# Fitting a minibinder to a DinB-like helical surface

The site on this DinB-like domain-containing protein from Chloroflexota posed a mixed chemical problem. Its helices presented aliphatic and aromatic side chains beside shallow patches of alanine and glycine, while its edges offered arginines and exposed backbone. A binder had to cover uneven nonpolar terrain while satisfying the polar groups around it.

Target sequence: MDAPVDLNRFVLTMTEAAYAQVKAACDGLTDEQFFSQPTMDSNPIAWLVWHMSRARDVITSNISGENQVWVSNGWADRFGMDAEDVGIGDSPEKVAAFQAERSLVMGYLDDAHEATTRRLSMISAECFDQLVVYALGDERPVWRALVGMAGDSAQHTGQISYLRGMFTGMGWRVRAGWA

Starting 73-residue minibinder: MTLKQKVLEELAEVQIIQLKQQALSEGGSDPDDASDYADPDAIETFEEMLELAEKEGKDLDDLEEEFDEFFNS

This is the structural model for those sequences.
Amino acid sequence: MDAPVDLNRFVLTMTEAAYAQVKAACDGLTDEQFFSQPTMDSNPIAWLVWHMSRARDVITSNISGENQVWVSNGWADRFGMDAEDVGIGDSPEKVAAFQAERSLVMGYLDDAHEATTRRLSMISAECFDQLVVYALGDERPVWRALVGMAGDSAQHTGQISYLRGMFTGMGWRVRAGWA
Amino acid sequence: MTLKQKVLEELAEVQIIQLKQQALSEGGSDPDDASDYADPDAIETFEEMLELAEKEGKDLDDLEEEFDEFFNS
């Protein structure tokens, strides 16, 4: 059997690596740094972590047919946000109004990551060409949704890592360790 | 191109972007030590993608050259 496992393993490995990098980038930040917008029109680390988590939860829930943990595990209510909030296209005012404790943001990151990895482990090659609803309601083949999710994670981990370096100096990832 | 080839190429493109962003976040614009600032496991994953591409008959030489120029120049 040409296992979808080879390709799916890469998506899983990339997903794990992005999660590990976000955890490392956030470790040792003060709450002020975690929520800091370098300019009034920029996205803070907290929002970027939440948005990346939302994208993963939405995309993999649509692929798997499961409910988003954002709703089913009560995160939307705990954040005081709407079930449909994903951050895409949010105004600077809405980003600035993002009010969630660090523990909620990091807790949702962990829960969404666990759900994402579990859902990804269940994907079969037979579904790769099937259409699925993507993040903005557009449809695309499952494989394109997976590449899109990986790309979104790569972009946001880069943004988070850049901000971490801005606040605590470059070289932080080497000092934190690659594990 | 087969589906496996398309997916592999696009994942490899994402992976090299992630590797370069890691190195740039740590080393800035100094390329001499770029590989010291990228996740060793992520480098291994990229190398595995290249090995699978060769096995599948997909030419990723342009991506491998991009990696070498950035990390081994």

Nothing was measured in the laboratory: all structures and effects on binding were computed predictions.

The binder laid its first helix along the site, with the following loop near target W178 and its second helix over target F10. Each round made substitutions in the binder and compared the result with the reference, the best design up to that point.

## Round 1: L11I, V14A, P40V, L52V

With L11I, V14A, P40V and L52V, binding was expected to fall far below that of the starting reference. Binder L11 had nestled among target V11, M14 and V147, and binder V14 against target M14, A150 and G151. Binder P40 and L52 had covered target W178 and F10, respectively. The variant could not be placed reliably, perhaps because so many nonpolar contacts were reshaped together.

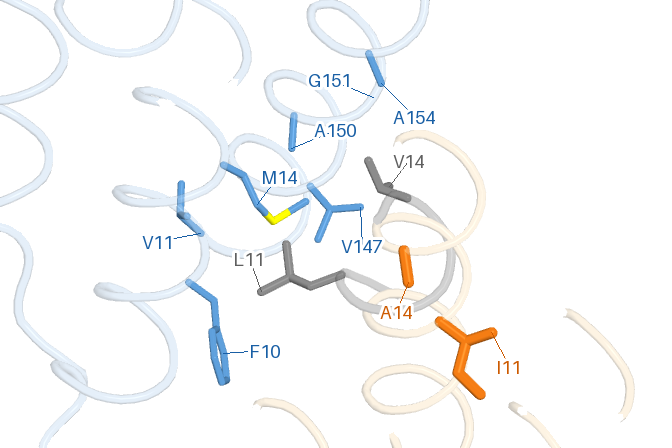
L11I and V14A near target M14 and V147, with the variant laid onto the earlier pose (old side chains gray, new ones orange, target residues blue). These views use one predicted model apiece and draw its polar contacts as dashes; the discussion ignores those that don't recur across predictions.

## Round 2: E26Q, D36E, A38V, E64Q

The model estimated that E26Q, D36E, A38V and E64Q boosted binding. At the end of the first helix, binder Q26 hydrogen-bonded to the backbone of target G171 and R173, a stretch the glutamate had also engaged. Binder positions 36 and 38 still only grazed the target, position 64 stayed clear of it, and binder K6 gained contact with target W143.

A neutral amide can both donate and accept hydrogen bonds, which may suit exposed backbone better than a carboxylate, but no substitution was isolated. This variant became the reference.

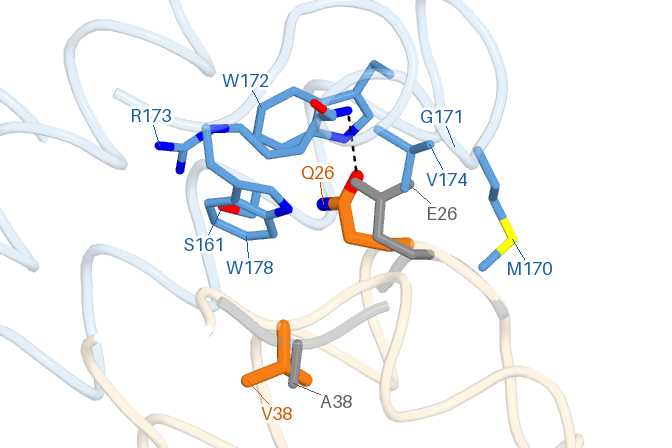
E26Q and A38V with target G171, W172, R173 and W178.

## Round 3: L11F, Q26R, E36L, E48Q

L11F, Q26R, E36L and E48Q greatly weakened predicted affinity. Binder F11 reached target L146, but binder R26 lost the hydrogen bond to the backbone of target R173. Binder Q48 gave up a salt bridge to target R9, while binder L36 remained peripheral. Lost polar pairing or crowding by the new ring may have outweighed the added contacts.

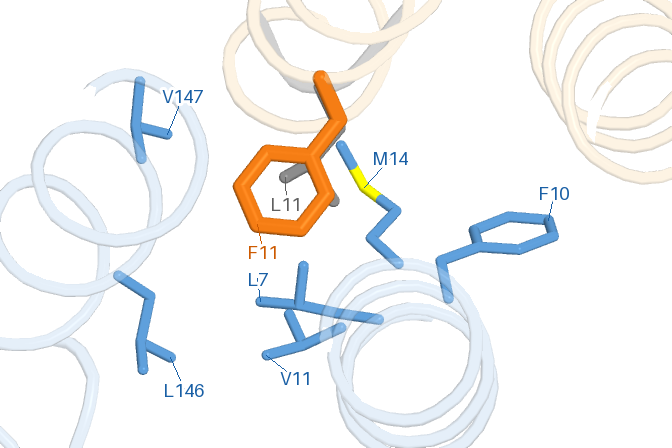
L11F among target V11, M14, L146 and V147.

## Round 4: Q21E, E36S, V38I, E48Q

Once Q21E, E36S, V38I and E48Q were introduced, binding was expected to decrease. Binder E21 stayed against target G158 but lost the glutamine's hydrogen bonds to target Q21 and T157, plausibly because a carboxylate cannot donate. The salt bridge to target R9 again disappeared. Binder positions 36 and 38 offered little contact before or after.

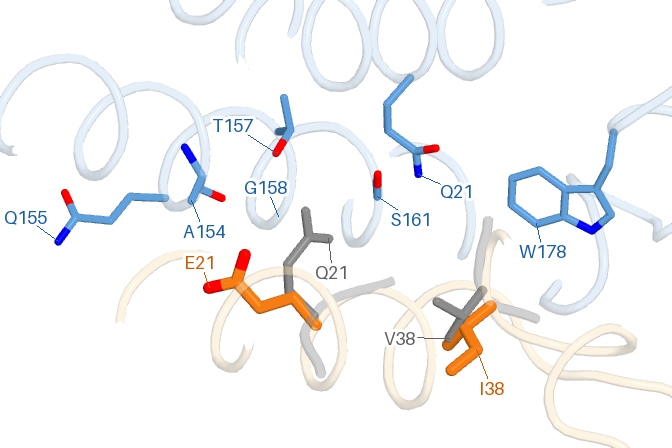
Q21E and V38I with target Q21, T157, G158 and W178.

## Round 5: E10S, V14A, L52A

The model estimated that E10S, V14A and L52A sharply diminished binding. Binder S10 lost the glutamate's salt bridge to target R144 and its contact with target W143. Binder A14 only brushed the surface that valine had covered, although binder A52 retained target F10 and added V5. The shortened side chains on the first helix probably left that surface underfilled.

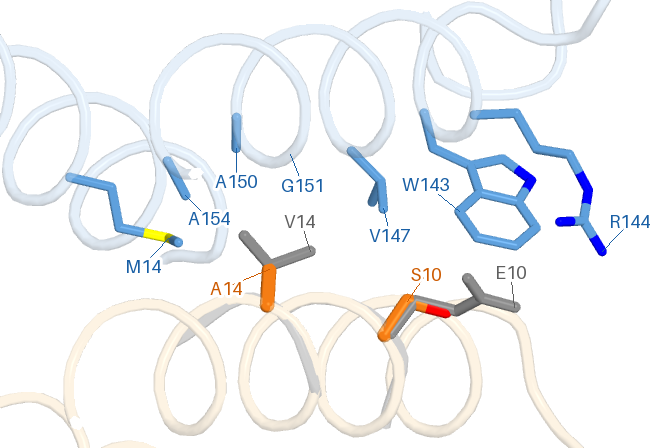
V14A and E10S facing target M14, W143, R144 and A150.

## Round 6: Q18F, L24I, L52A

Predicted affinity improved with Q18F, L24I and L52A. Binder F18 traded a hydrogen bond to target Q21 for contact with target A17 and A18, while keeping A154. Alanines leave a shallow nonpolar floor, which a flat ring could plausibly cover better than an amide.

Binder I24 remained marginal, binder A52 touched target V5 and F10, and binder Q26 extended its backbone hydrogen bonding to target V174. The credit could not be divided, and all the substitutions passed into the new reference.

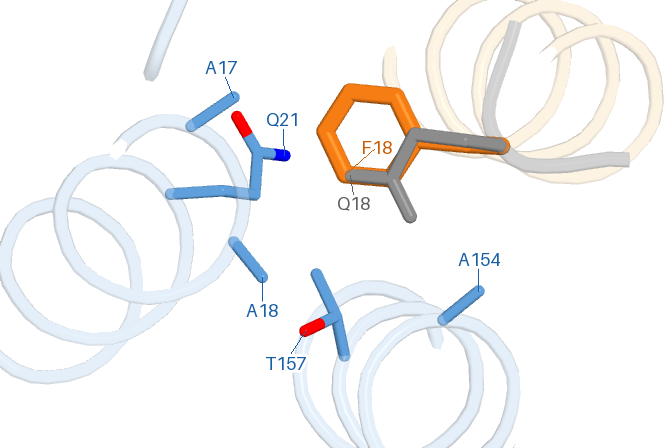
Q18F beside target A17, A18, Q21 and A154.

## Round 7: E13K, P31S, K55Q

With E13K, P31S and K55Q, binding was expected to stay about level with the reference, which was retained. Binder positions 13 and 31 made no lasting target contact in either form. Binder Q55 gained a hydrogen bond to the backbone of target A3, but the salt bridge from binder E10 to target R144 lapsed. Gains and losses may have cancelled.

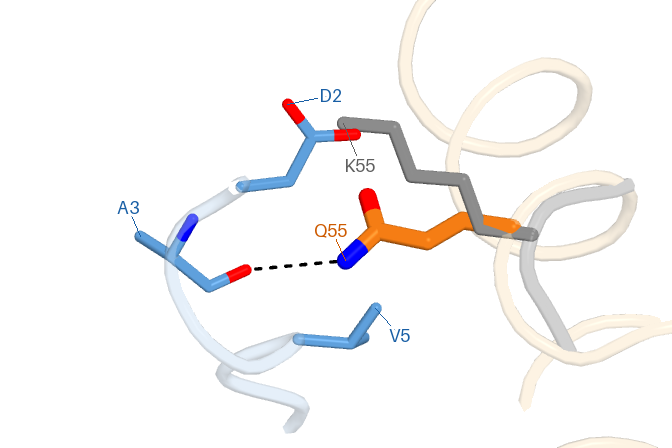
K55Q near target D2, A3 and V5.

## Round 8: V7T, Q21N, D41A

The model estimated that V7T, Q21N and D41A greatly reduced binding, and it found no dependable arrangement for the complex. Binder V7 had sat among target L7, F128 and W143, a nonpolar setting likely to disfavor threonine's hydroxyl. Asparagine shortened the binder side chain that had reached target G158, whereas binder D41 had lain outside the interface.

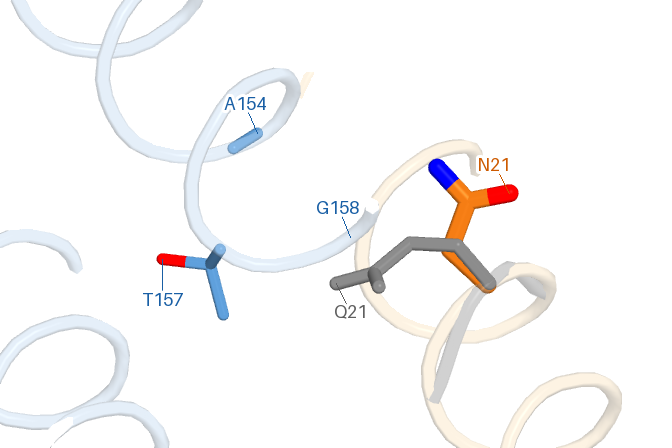
Q21N near target A154, T157 and G158, with the variant laid onto the earlier pose.

## Round 9: K4Y, L11W, Q15M, E48D

K4Y, L11W, Q15M and E48D left predicted affinity much weaker. Binder W11 spread to target L7, F10, F128 and L146 but lost M14, and binder V14 and Q21 lost target G151 and G158, respectively. Binder Y4, M15 and D48 preserved their predecessors' contacts, including the salt bridge to target R9. The bulky indole may have kept the helix from seating closely.

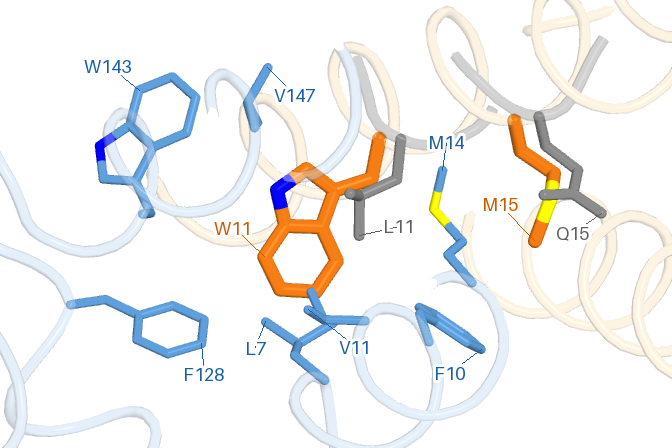
L11W and Q15M among target L7, F10, M14, F128 and V147.

## Round 10: K4Y, S25G, A52E

Binding was expected to decline with K4Y, S25G and A52E. Binder Y4 and E52 both hydrogen-bonded to the backbone of target V5, but E52 lost the alanine's contact with target F10. Binder G25 lost serine's contact with target S161 and may have loosened the helix. The new hydrogen bonds apparently did not compensate.

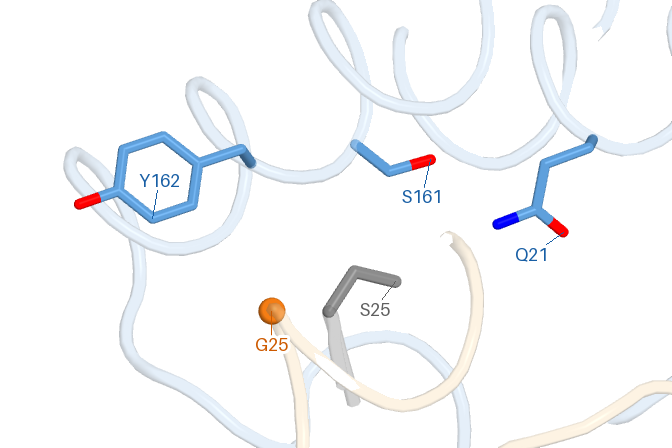
S25G near target Q21, S161 and Y162.

## Round 11: V7M, L8Y, Q22M, G27V

The model estimated that V7M, L8Y, Q22M and G27V diminished binding. Binder M7 added target L146, while binder Y8 lost target V5. Binder M22 could not reproduce glutamine's hydrogen bond to target Q21. Binder V27 stayed marginal, but neighboring Q26 lost its hold on target V174. The polar losses offered a possible explanation.

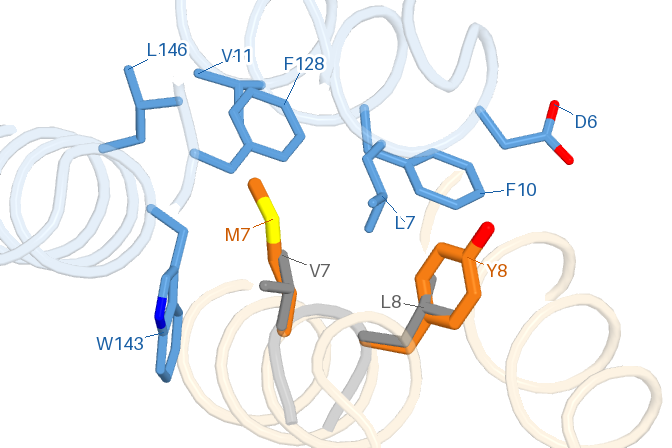
V7M and L8Y with target L7, F10, F128, W143 and L146.

## Round 12: K6Y, F18Y, Q21N, Y37I

Predicted affinity dropped steeply with K6Y, F18Y, Q21N and Y37I. Binder K6 had rested on target W143, and binder Y37 on target V174. Tyrosine at binder position 18 would bring a hydroxyl toward the alanine patch, and position 21 was again shortened. Without a trustworthy placement, the cause remained unresolved.

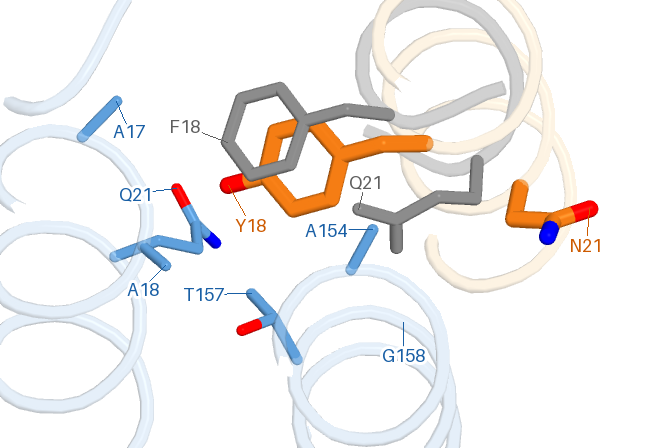
F18Y and Q21N near target A17, A18, A154 and G158.

## Round 13: K6W, G27I, M49Y

With K6W, G27I and M49Y, binding was expected to fall far below the reference, and the variant's position was uncertain. Flexible binder side chains, K6 against target W143 and M49 against target F10 and M14, had given way to rigid rings that might not fit. Isoleucine also restricted the binder's loop at position 27.

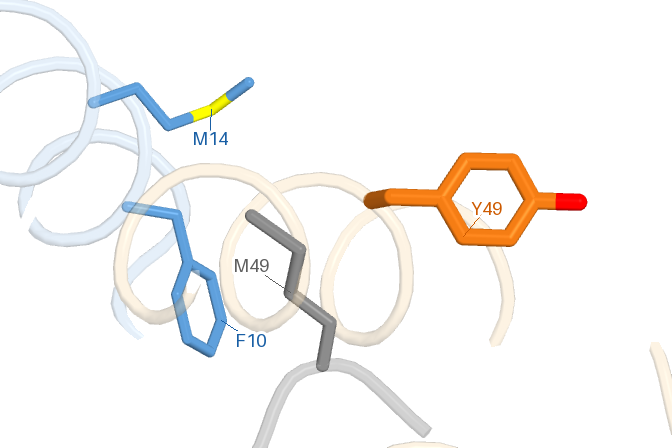
M49Y beside target F10 and M14, with the variant laid onto the earlier pose.

## Round 14: L3Y, E10K, L11I, E48K

The model estimated that L3Y, E10K, L11I and E48K severely diminished binding, and no convincing complex emerged. Binder E10 and E48 had paired with target R144 and R9, respectively, so lysines would be expected to turn attraction into repulsion. The other substitutions reshaped binder leucines lying against target W143 and V147.

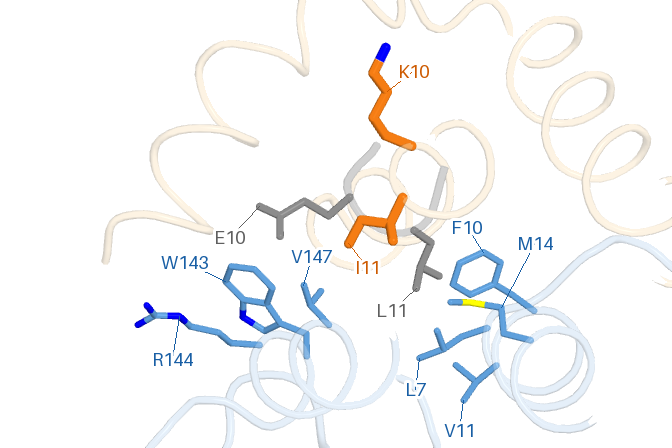
L11I and E10K with target V11, M14, R144 and V147.

## Round 15: L11F, Q22R, G27S, M49L

L11F, Q22R, G27S and M49L greatly weakened predicted affinity and left the binder's placement unsettled. Binder L11 and M49 had both touched target M14, and altering them together may have spoiled that fit. Arginine replaced the binder amide that had bonded to target Q21, while binder G27 had only skimmed target M170.

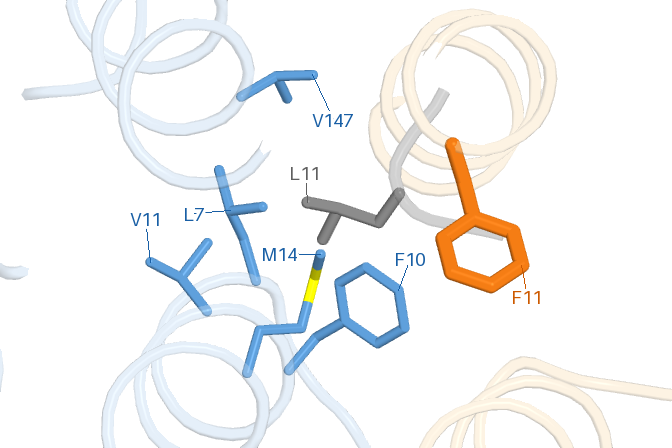
L11F near target F10, V11, M14 and V147.

## Round 16: V7Y, Q22M, S25F

Once V7Y, Q22M and S25F were made, binding was expected to decrease sharply. The binder shifted, and none of the new side chains held a lasting target contact. Binder Q26 also lost its hydrogen bond to the backbone of target W172. Rings replacing a valine beside target W143 and a serine beside target S161 may have been too large for the original arrangement.

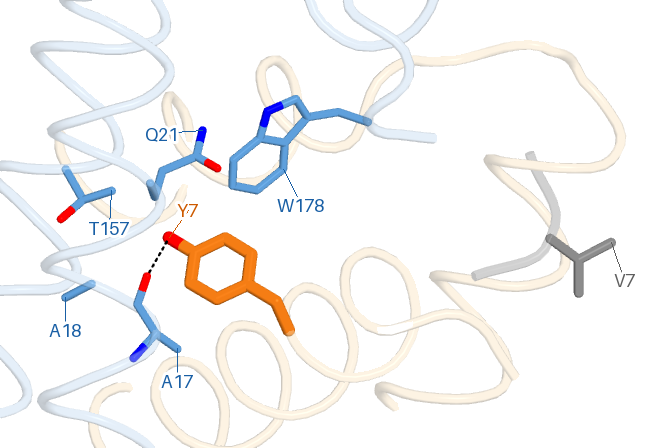
V7Y with target A17, A18, Q21, T157 and W178, with the old binder laid onto the new pose.

## Round 17: K6F, Q26W, V38M

The model estimated that K6F, Q26W and V38M greatly diminished binding, and it could not locate the binder with confidence. Binder Q26 had hydrogen-bonded along the target backbone from G171 to V174, a pattern tryptophan was unlikely to reproduce. Binder K6 had touched target W143, whereas binder V38 had hardly reached target W178.

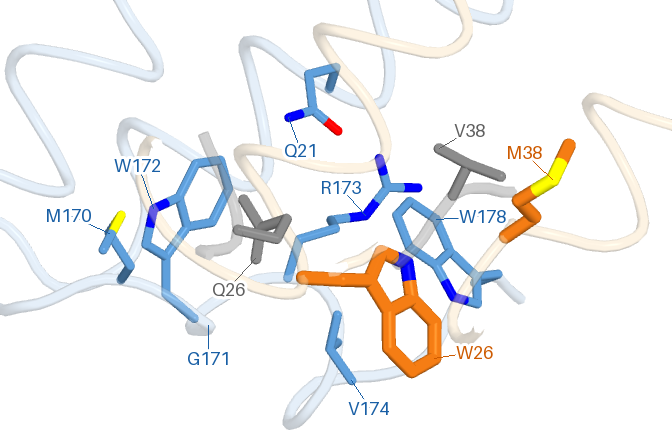
Q26W and V38M near target G171 to V174 and W178, with the variant laid onto the earlier pose.

## The resulting design

The best design came from round 6 and carried E26Q, D36E, A38V, E64Q, Q18F, L24I and L52A. Its predicted binding was far better than that of the start, and its interface was modelled with confidence.

Final sequence: MTLKQKVLEELAEVQIIFLKQQAISQGGSDPDDASEYVDPDAIETFEEMLEAAEKEGKDLDDLQEEFDEFFNS

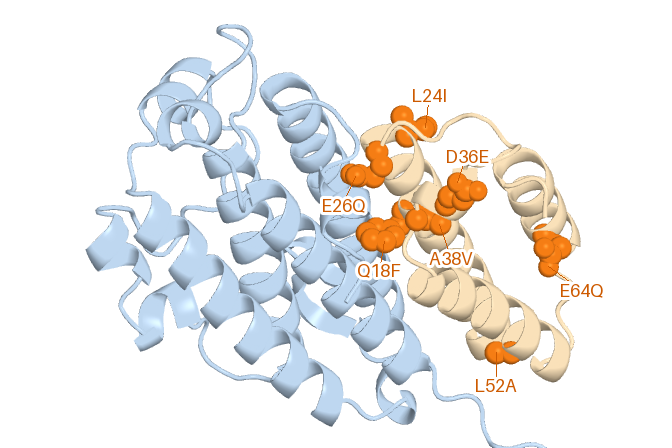
The final complex, with the target pale blue, the binder pale orange and side chains differing from the start as orange spheres.

## What the predictions favored

Since substitutions always came in groups, these preferences remained inferences. The predictions favored moderate aliphatic side chains along the binder's first helix: V7 against target L7, F128 and W143, L11 against target V11, M14 and V147, and V14 against target A150 and G151. Binder F18 suited the target's alanine patch, while binder M49 and A52 covered target F10.

Around this core, they favored binder glutamines at 21, 22 and 26, the last bonding to the target's exposed backbone. Acidic binder residues at 10 and 48 complemented target R144 and R9.

The predictions disfavored variants that replaced binder L11, shrank V14, put rings at binder positions 6 or 7, or removed those amides and negative charges. Close fit and satisfied polar groups appeared to matter more than added bulk.